How does a binder grip a surface where acidic side chains, which prefer water or a positive partner, lie among aromatic rings that prefer to be covered? That is the problem posed by the strands and helices of this site on a DUF6301 family protein from Nocardia. All structures and binding effects here come from computer prediction, not from experiment.

The target sequence: MLSDLDRAVEVVNTALALNWTWSADDFDRFAAAVGWTVTERFEHGATLDTDLSGPSCDANAFISEGTCNYVSFQVIKSDESESVLDGFAELSDLLLVDLGEPTWRRPGATPKIRWDLPTAVVFVCTLETLVYLRIVNPEYQREQDHFDEVVIPWMQANQTDDEL

The starting binder, a nanobody: QVQLVESGGGLAKPGGSLRLSCVATGTDYRFEIMGWYRQAPGKDRELVAEIKRSGRTNYADSVKGRFTISRDDAKNAVYLQMSDLKSEDTAVYYCNIFRDSFYPRSRGDRDYWGQGTRVTVSS

Structure prediction before any mutation:
Amino acid sequence: MLSDLDRAVEVVNTALALNWTWSADDFDRFAAAVGWTVTERFEHGATLDTDLSGPSCDANAFISEGTCNYVSFQVIKSDESESVLDGFAELSDLLLVDLGEPTWRRPGATPKIRWDLPTAVVFVCTLETLVYLRIVNPEYQREQDHFDEVVIPWMQANQTDDEL
Amino acid sequence: QVQLVESGGGLAKPGGSLRLSCVATGTDYRFEIMGWYRQAPGKDRELVAEIKRSGRTNYADSVKGRFTISRDDAKNAVYLQMSDLKSEDTAVYYCNIFRDSFYPRSRGDRDYWGQGTRVTVSS
């Protein structure tokens, strides 16, 4: 029987092994391969039941125009901030073994770590009460990176000039 | 919670123009997709246009070249400029947004809809 952390690492490795092209059909193959049930589909994605045994285990996907953009799933839920940070550190340490050196990390109160891999971008993320994993379509992530680095600062600079 | 305020619907003549607006309010301003759907009497709701945070657009074939979608992330707003209106464009138009959030388990916490604004095109 795997711990939730060991299981989460197994899910990541399964996703990486799928030769995933990030189609909506390949999302269904991923769900079948990890044994997760799609519980609801909607205009821009899906929700899934997982086999993770934490206090509240959720997964969701963002799917648009026949392309899966990411899958996210909860690994640890706690009202104690130290337990969230400890869980983040433990999960990150396990993934460092399998994935190697991260692309970057963000320290602080809501830490985050990122690996850019050939077929996916993998994040360990935190929110106030939660550690979750996100497995991301590299093309989608490149668009998000461009938007965050270029478009947002340009819009803000131009709005400041226009406000007078 | 995200709330949507739509405006700009009304009566137009064929060949005329209208501009629909939708402003989203809430504490989470990272909206991945914003868009417009429409539903004519007795028909299924259909996509009209949508725009991703990257700026990439998707239009229904029936409106390509006549309608233009745009977004203003500083105002959390999405717009539909409708030109060369036809009688078949008569429908209730719904604003739709999709936000990136993990906490919610259902589409109701990630996929939001306006109440609709009526567009009527008649001579």
């Amino acid at each position: 029987m795997l711990s939730d952390l060991d299981r989460a690492v197994e899910v990541v490795n399964t996703a990486l092994a799928l030769n995933w092209t990030w189609s909506a059909d390949d999302f269904d193959r991923f769900a079948a391969a990890v044994g997760w049930t799609v519980t609801e589909r909607f205009e821009h994605g899906a929700t899934l039941d997982t086999d993770l045994s934490g206090p509240s285990c959720d997964a969701n996907a963002f799917i648009s125009e026949g392309t899966c953009n990411y899958v996210s799933f909860q690994v640890i839920k706690s009202d104690e901030s130290e337990s969230v940070l400890d869980g983040f550190a433990e999960l990150s340490d396990l993934l460092l073994v399998d994935l190697g050196e991260p692309t970057w990390r963000r320290p602080g109160a809501t830490p985050k770590i990122r690996w850019d891999l050939p077929t996916a971008v993998v994040f360990v993320c935190t929110l106030e009460t939660l550690v979750y994993l996100r497995i991301v379509n590299p093309e989608y992530q490149r668009e998000q990176d461009h938007f965050d680095e270029v478009v947002i600062p340009w819009m803000q600079a131009n709005q400041t000039d226009d406000e007078l | 919670q995200v709330q949507l305020v739509e405006s700009g619907g009304g009566l137009a003549k064929p060949g005329g123009s209208l501009r629909l607006s939708c402003v989203a309010t809430g504490t989470d301003y990272r909206f991945e997709i914003m868009g417009w759907y429409r539903q004519a009497p007795g028909k299924d709701r259909e996509l009209v246009a949508e725009i991703k945070r990257s700026g990439r657009t998707n239009y229904a074939d029936s409106v390509k070249g006549r309608f233009t979608i745009s977004r203003d992330d500083a105002k959390n707003a999405v717009y539909l400029q409708m030109s060369d209106l036809k009688s078949e464009d008569t429908a209730v138009y719904y604003c739709n947004i999709f936000r990136d959030s993990f906490y919610p388990r259902s589409r109701g916490d990630r996929d939001y809809w306006g109440q609709g604004t009526r567009v009527t095109v008649s001579s």

Numbering runs sequentially along each chain, without an antibody scheme. Every change is in the binder, and each mutant is compared with the parent, the best design so far.

What does F102T+Y103N do in the binder's CDR3 loop? Phe102 grazes target Leu130, while Tyr103 rests against target Leu127 and Leu130 and hydrogen-bonds to Thr129. The pair is expected to hurt binding. No reliable pose emerges, but small polar side chains may cover those leucines poorly.

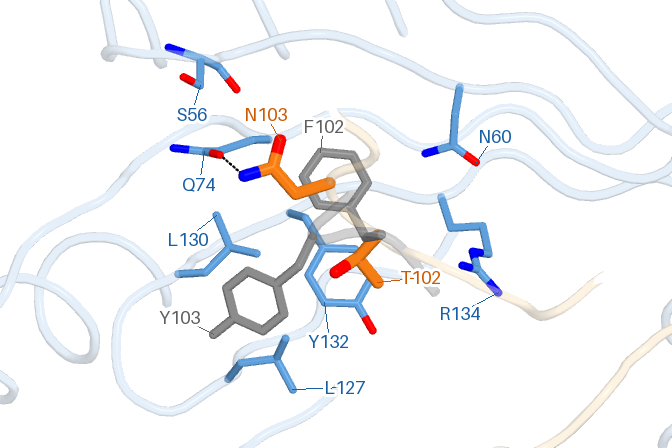
F102T+Y103N near target Leu127, Leu130 and Tyr132, with old side chains gray, new ones orange and target residues blue. These views use one predicted model apiece and draw its polar contacts as dashes; a bond that most other predictions lack is treated as absent in the text.

How does R53L+D100N+F102Y+D111G fare? In CDR2, Arg53 meets target Gln144, Phe147 and Asp148. In CDR3, Asp100 engages target Tyr70 and Arg134, Phe102 brushes target Leu130, and Asp111 leans on target Phe42. The predicted loss is large. The mutant cannot be placed with confidence, perhaps because the salt bridges to Asp148 and Arg134 are both removed.

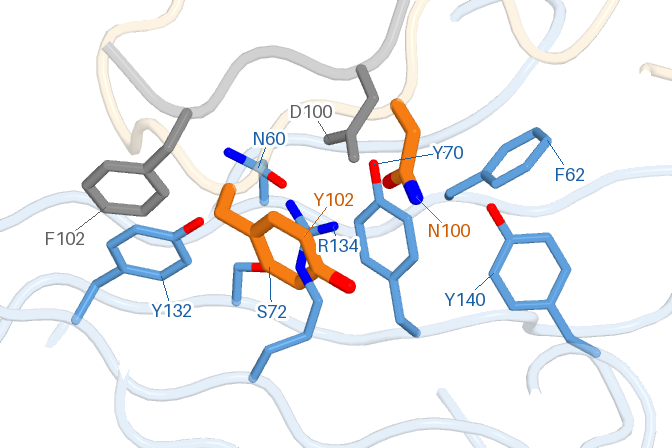
F102Y+D100N overlaid on the parent's pose, near target Tyr70, Tyr132 and Arg134.

What about E50Q+D100Y? Glu50 in CDR2 hydrogen-bonds to target His44 but lies near the like-charged Glu65, and binder Asp100 pairs with target Arg134. This mutant is computed to be strongly unfavorable. Its pose is uncertain, though trading a salt bridge for a bulky ring could outweigh any relief from repulsion.

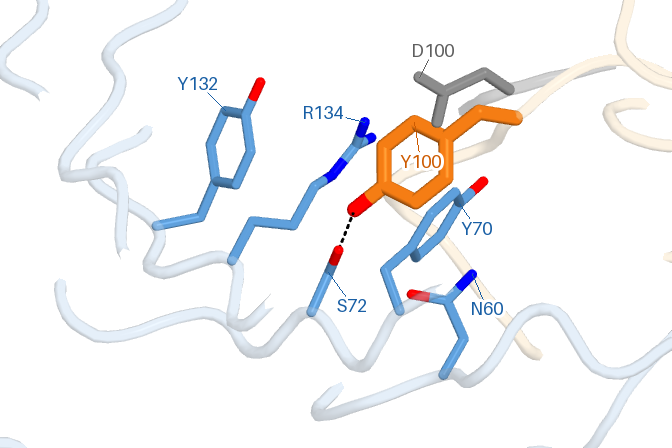
D100Y with target Tyr70, Tyr132 and Arg134.

What follows from R53S+F98L? Arg53 forms a salt bridge with target Asp148, and Phe98 in CDR3 nestles against target Phe42, His44 and Phe62. The changes are predicted to diminish binding sharply. No dependable contacts can be read, but both shorten side chains that reach the target.

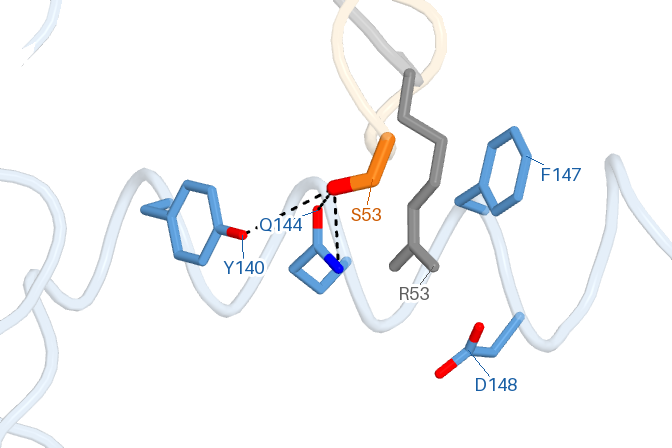
R53S with target Gln144, Phe147 and Asp148.

Where does R30S+E32A+S54I+F98I lead? In CDR1, Arg30 pairs with target Asp148, and Glu32 touches target Phe62 and hydrogen-bonds to Tyr140. Binder Ser54 skims target Glu143 and Phe147, while Phe98 sits among the target's rings. The set is expected to hurt badly. With no trustworthy pose, lost polar bonds and lost aromatic packing are both plausible causes.

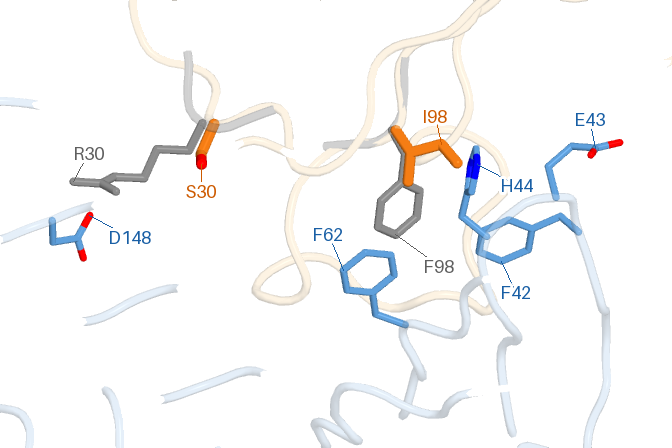
R30S+F98I overlaid on the parent's pose, with target Phe42, His44, Phe62 and Asp148.

What is the effect of E50I+F98L? Both old residues contact target His44, Glu50 by a hydrogen bond and Phe98 by packing. The combination is predicted to be very harmful. Its placement is unresolved, possibly because the histidine loses a polar partner and an aromatic neighbor at once.

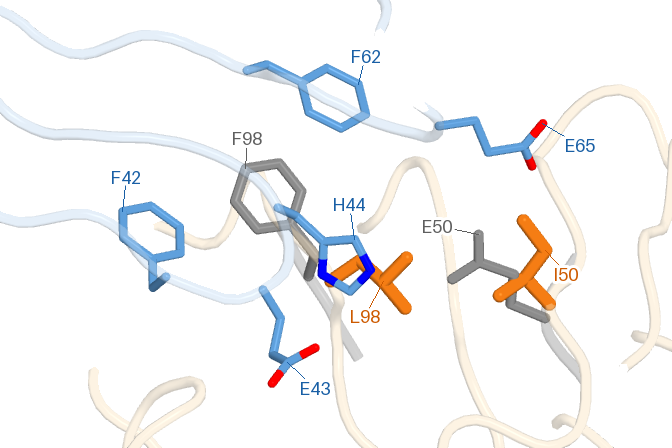
E50I+F98L overlaid on the parent's pose, near target His44, Phe62 and Glu65.

And F98L+S101G? Phe98 lies against the target's ring cluster, whereas Ser101 has no lasting target contact. A large loss is predicted, with no settled pose. Leucine may be a poor substitute for the flat ring, although glycine could also loosen the loop.

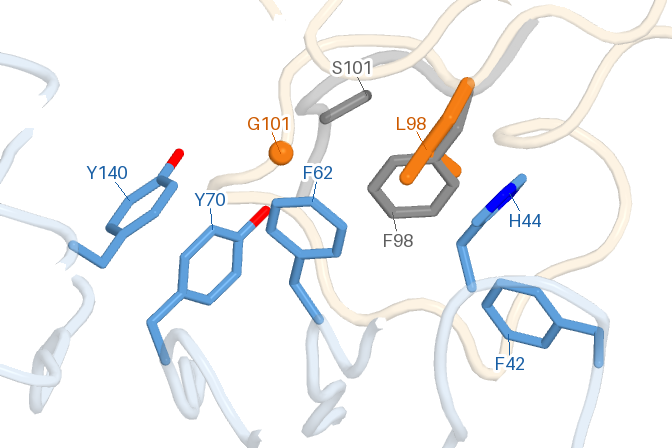
F98L+S101G overlaid on the parent's pose, near target Phe42, His44 and Phe62.

How does R30Y+E50V+N96D+Y103I compare? Arg30 pairs with target Asp148, Glu50 bonds to target His44, Asn96 in CDR3 grazes that histidine, and Tyr103 covers target Leu127 and Leu130. The result is computed to be highly unfavorable. So many regions change that, without a reliable pose, the cause stays open.

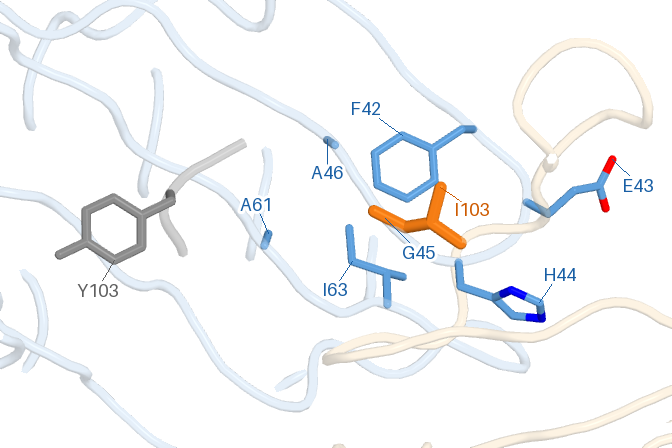
Y103I overlaid on the parent's pose, with target Phe42, Glu43 and His44.

What happens with S54D+F98L+R105G+R110Q? Ser54 skims target Glu143 and Phe147, and Phe98 meets the ring cluster. Farther along CDR3, Arg105 brushes target Thr47 and Cys57, and Arg110 hydrogen-bonds to target Asn60. These changes are predicted to diminish binding greatly. The geometry is uncertain, but besides losing a ring, the binder grows more negative, which probably suits this acidic site poorly.

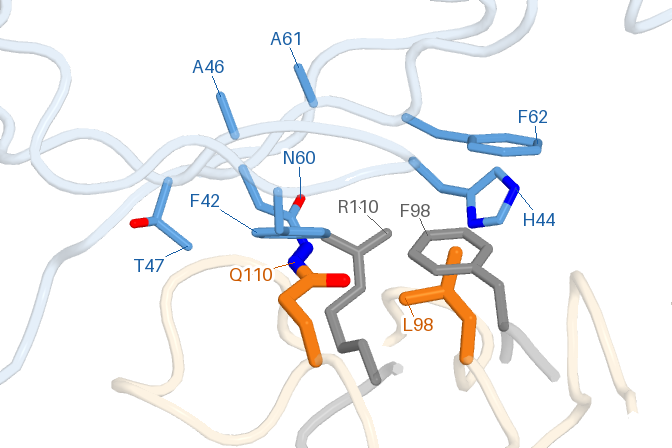
F98L+R110Q with target Phe42, His44, Asn60 and Phe62.

What comes of I33V+R53E? Ile33 in CDR1 presses on target His44 and Phe62, and Arg53 pairs with target Asp148. The mutant is expected to hurt binding severely. No convincing pose forms, and repulsion between the new glutamate and Asp148 is one possible reason.

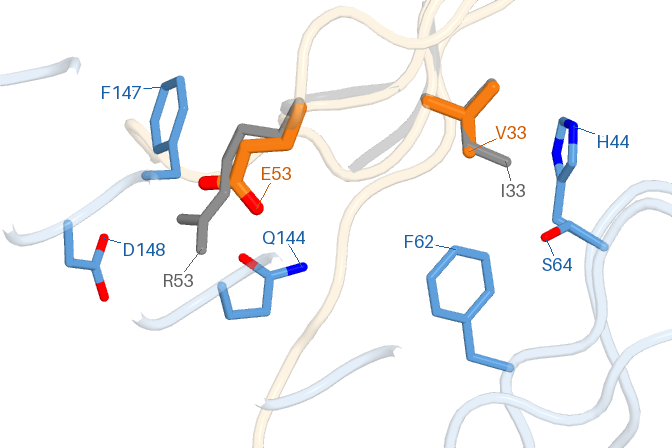
I33V+R53E overlaid on the parent's pose, with target His44, Phe62, Phe147 and Asp148.

What does R53I+R105F do? Arg53 engages target Gln144, Phe147 and Asp148, while Arg105 only brushes target Thr47 and Cys57. The pair is predicted to boost binding, and both changes pass into the parent. Ile53 keeps just the packing against target Phe147. The pose shifts, and Phe105 settles among target Asp58, Ala59, Asn60, Ser72, Phe73, Gln74, Leu130 and Tyr132. Target Phe42 gains contact with binder Asp109 and loses it with Phe98. Burying the new ring against the strands likely drives the gain, though neither change is tested alone.

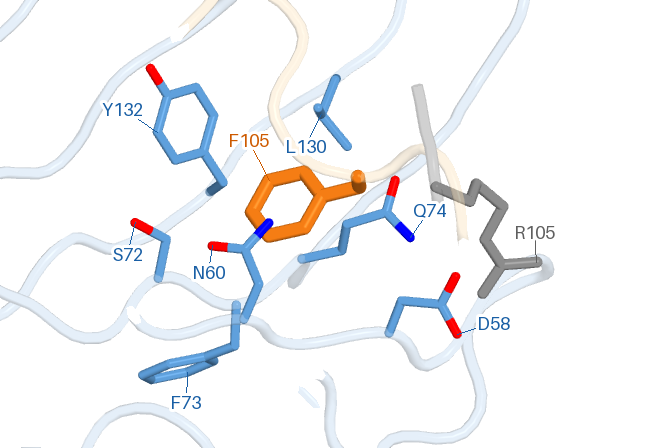
R105F, with the old binder overlaid on the new pose, among target Asn60, Gln74, Leu130 and Tyr132.

How does S101H+Y103G+P104N+G108S fare? Within CDR3, Ser101 has no steady partner, Tyr103 rests on target Leu127 and Leu130, Pro104 grazes target Asn60, and Gly108 skims target Phe42 and Thr47. The set is expected to help and is carried forward whole. Asn104 makes a backbone hydrogen bond to target Asn60, Gly103 hardly reaches the target, and His101 and Ser108 hold no lasting contact. Elsewhere, binder Asn96 replaces Glu50 in bonding to target His44, Phe98 regains target Phe42, and framework Tyr37 loses its hydrogen bond to target Glu43. A more pliable loop may fit better around binder Phe105.

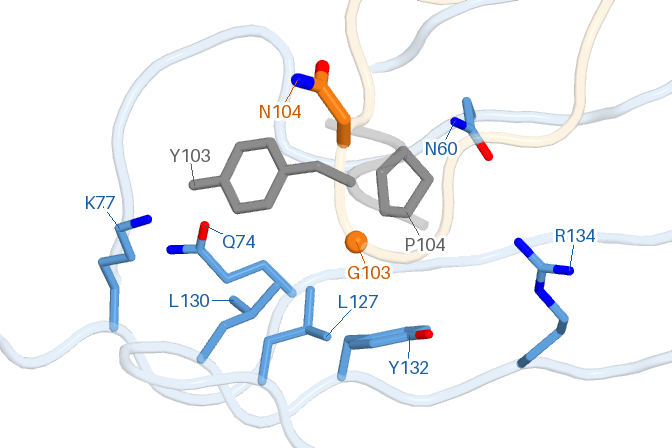
Y103G+P104N near target Asn60, Leu127, Leu130 and Tyr132.

What about S54L+N96D+F98T+D111L? Ser54 now has no steady contact, Asn96 bonds to target His44, Phe98 meets the ring cluster, and Asp111 touches target Phe42 near the like-charged Glu43. A heavy loss is predicted. The pose is undetermined, but disrupted contacts around target His44 could be responsible.

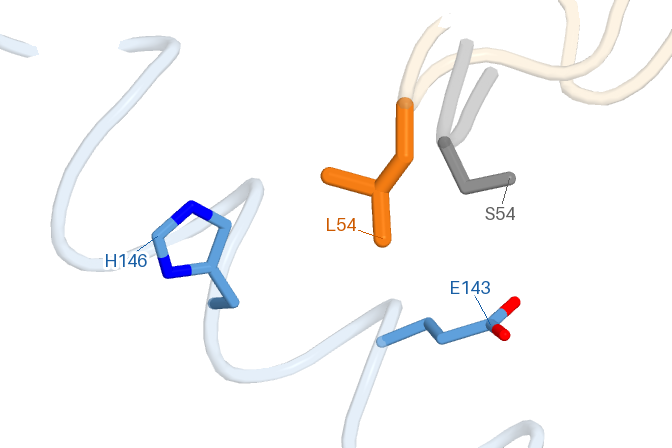
S54L overlaid on the parent's pose, near target Glu143 and His146.

Where does I53V+G103T lead? Ile53 lies against target Phe147, and Gly103 lightly touches target Leu127, Leu130 and Tyr132. The pair is computed to be unfavorable. Val53 still reaches Phe147 and Thr103 grazes Leu127. Despite new contacts elsewhere, binder Asn104 loses its bond to target Asn60, and Arg107 stops packing against target Glu40. Threonine may resist a backbone shape that glycine allows.

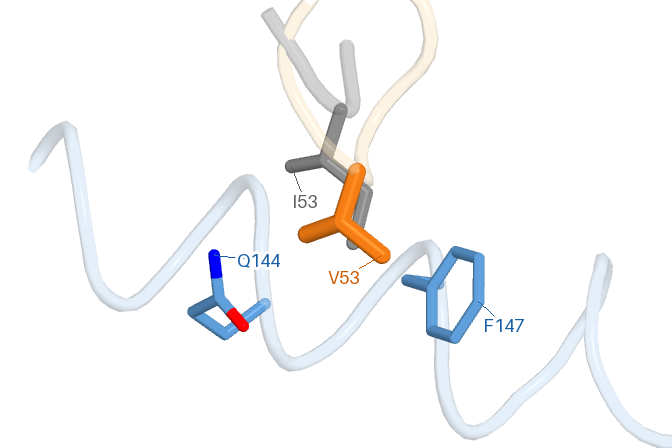
I53V with target Gln144 and Phe147.

What is the effect of E32V+F102D+G103A+R107L? Glu32 contacts target Phe62 and Tyr140, Phe102 leans on target Arg134, and Gly103 skims the target's leucines. Arg107 forms salt bridges with target Glu40 and Glu43 and touches Phe42. The mutant is predicted to be very harmful. Val32 and Leu107 keep the packing on Phe62 and Phe42 but lose the polar bonds, Asp102 finds no steady partner, and Ala103 grazes target Leu127. The backbone bond to target Asn60 disappears again. The missing polar links probably contribute.

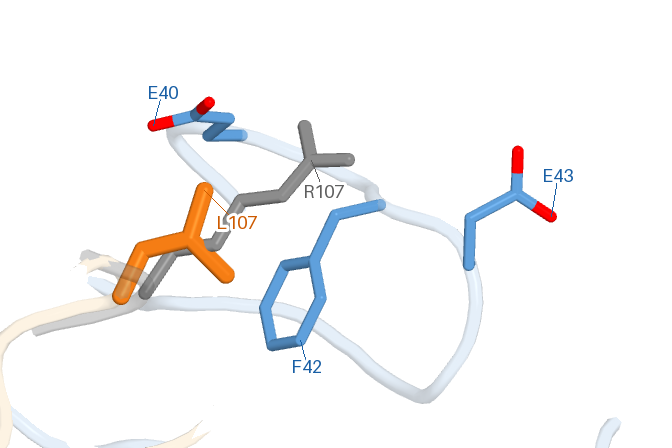
R107L with target Glu40, Phe42 and Glu43.

Which design comes out best? It carries R53I+S101H+Y103G+P104N+R105F+G108S, a large predicted gain over the start, with an interface modelled at moderate confidence.

Its sequence: QVQLVESGGGLAKPGGSLRLSCVATGTDYRFEIMGWYRQAPGKDRELVAEIKISGRTNYADSVKGRFTISRDDAKNAVYLQMSDLKSEDTAVYYCNIFRDHFGNFSRSDRDYWGQGTRVTVSS

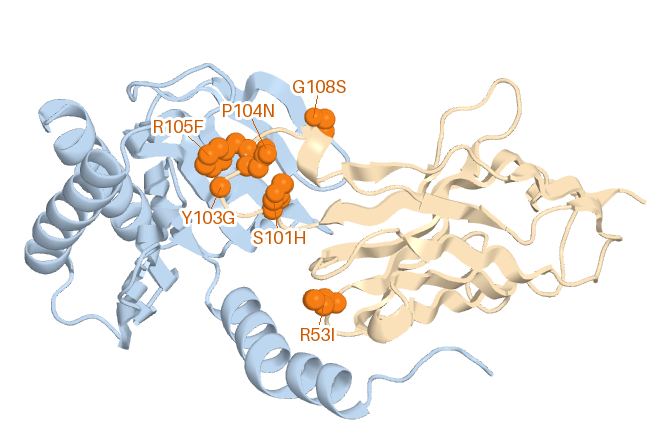
The whole final complex, target pale blue and binder pale orange, with side chains that differ from the start as orange spheres.

What, then, does this target want from a binder? The predictions favor aromatic anchors in CDR3: Phe105 against the strands around target Asn60, Gln74 and Tyr132, and Phe98 against target Phe42, His44 and Phe62. Alongside Phe105, they favor a loop with Gly103 and Asn104, and a hydrophobic Ile53 on target Phe147.

Around these anchors they favor complementary charge. Binder Arg30, Arg45, Lys52, Arg56 and Arg107 meet target Asp148, Glu43, Glu65, Glu143 and Glu40, respectively, while binder Asp100 pairs with target Arg134.

They argue against shrinking Phe98, removing the charge of Asp100 or Arg107, enlarging Gly103 in the final loop, or adding acids beside the target's own. Since every mutant combines several changes, each of these single-position preferences remains an inference.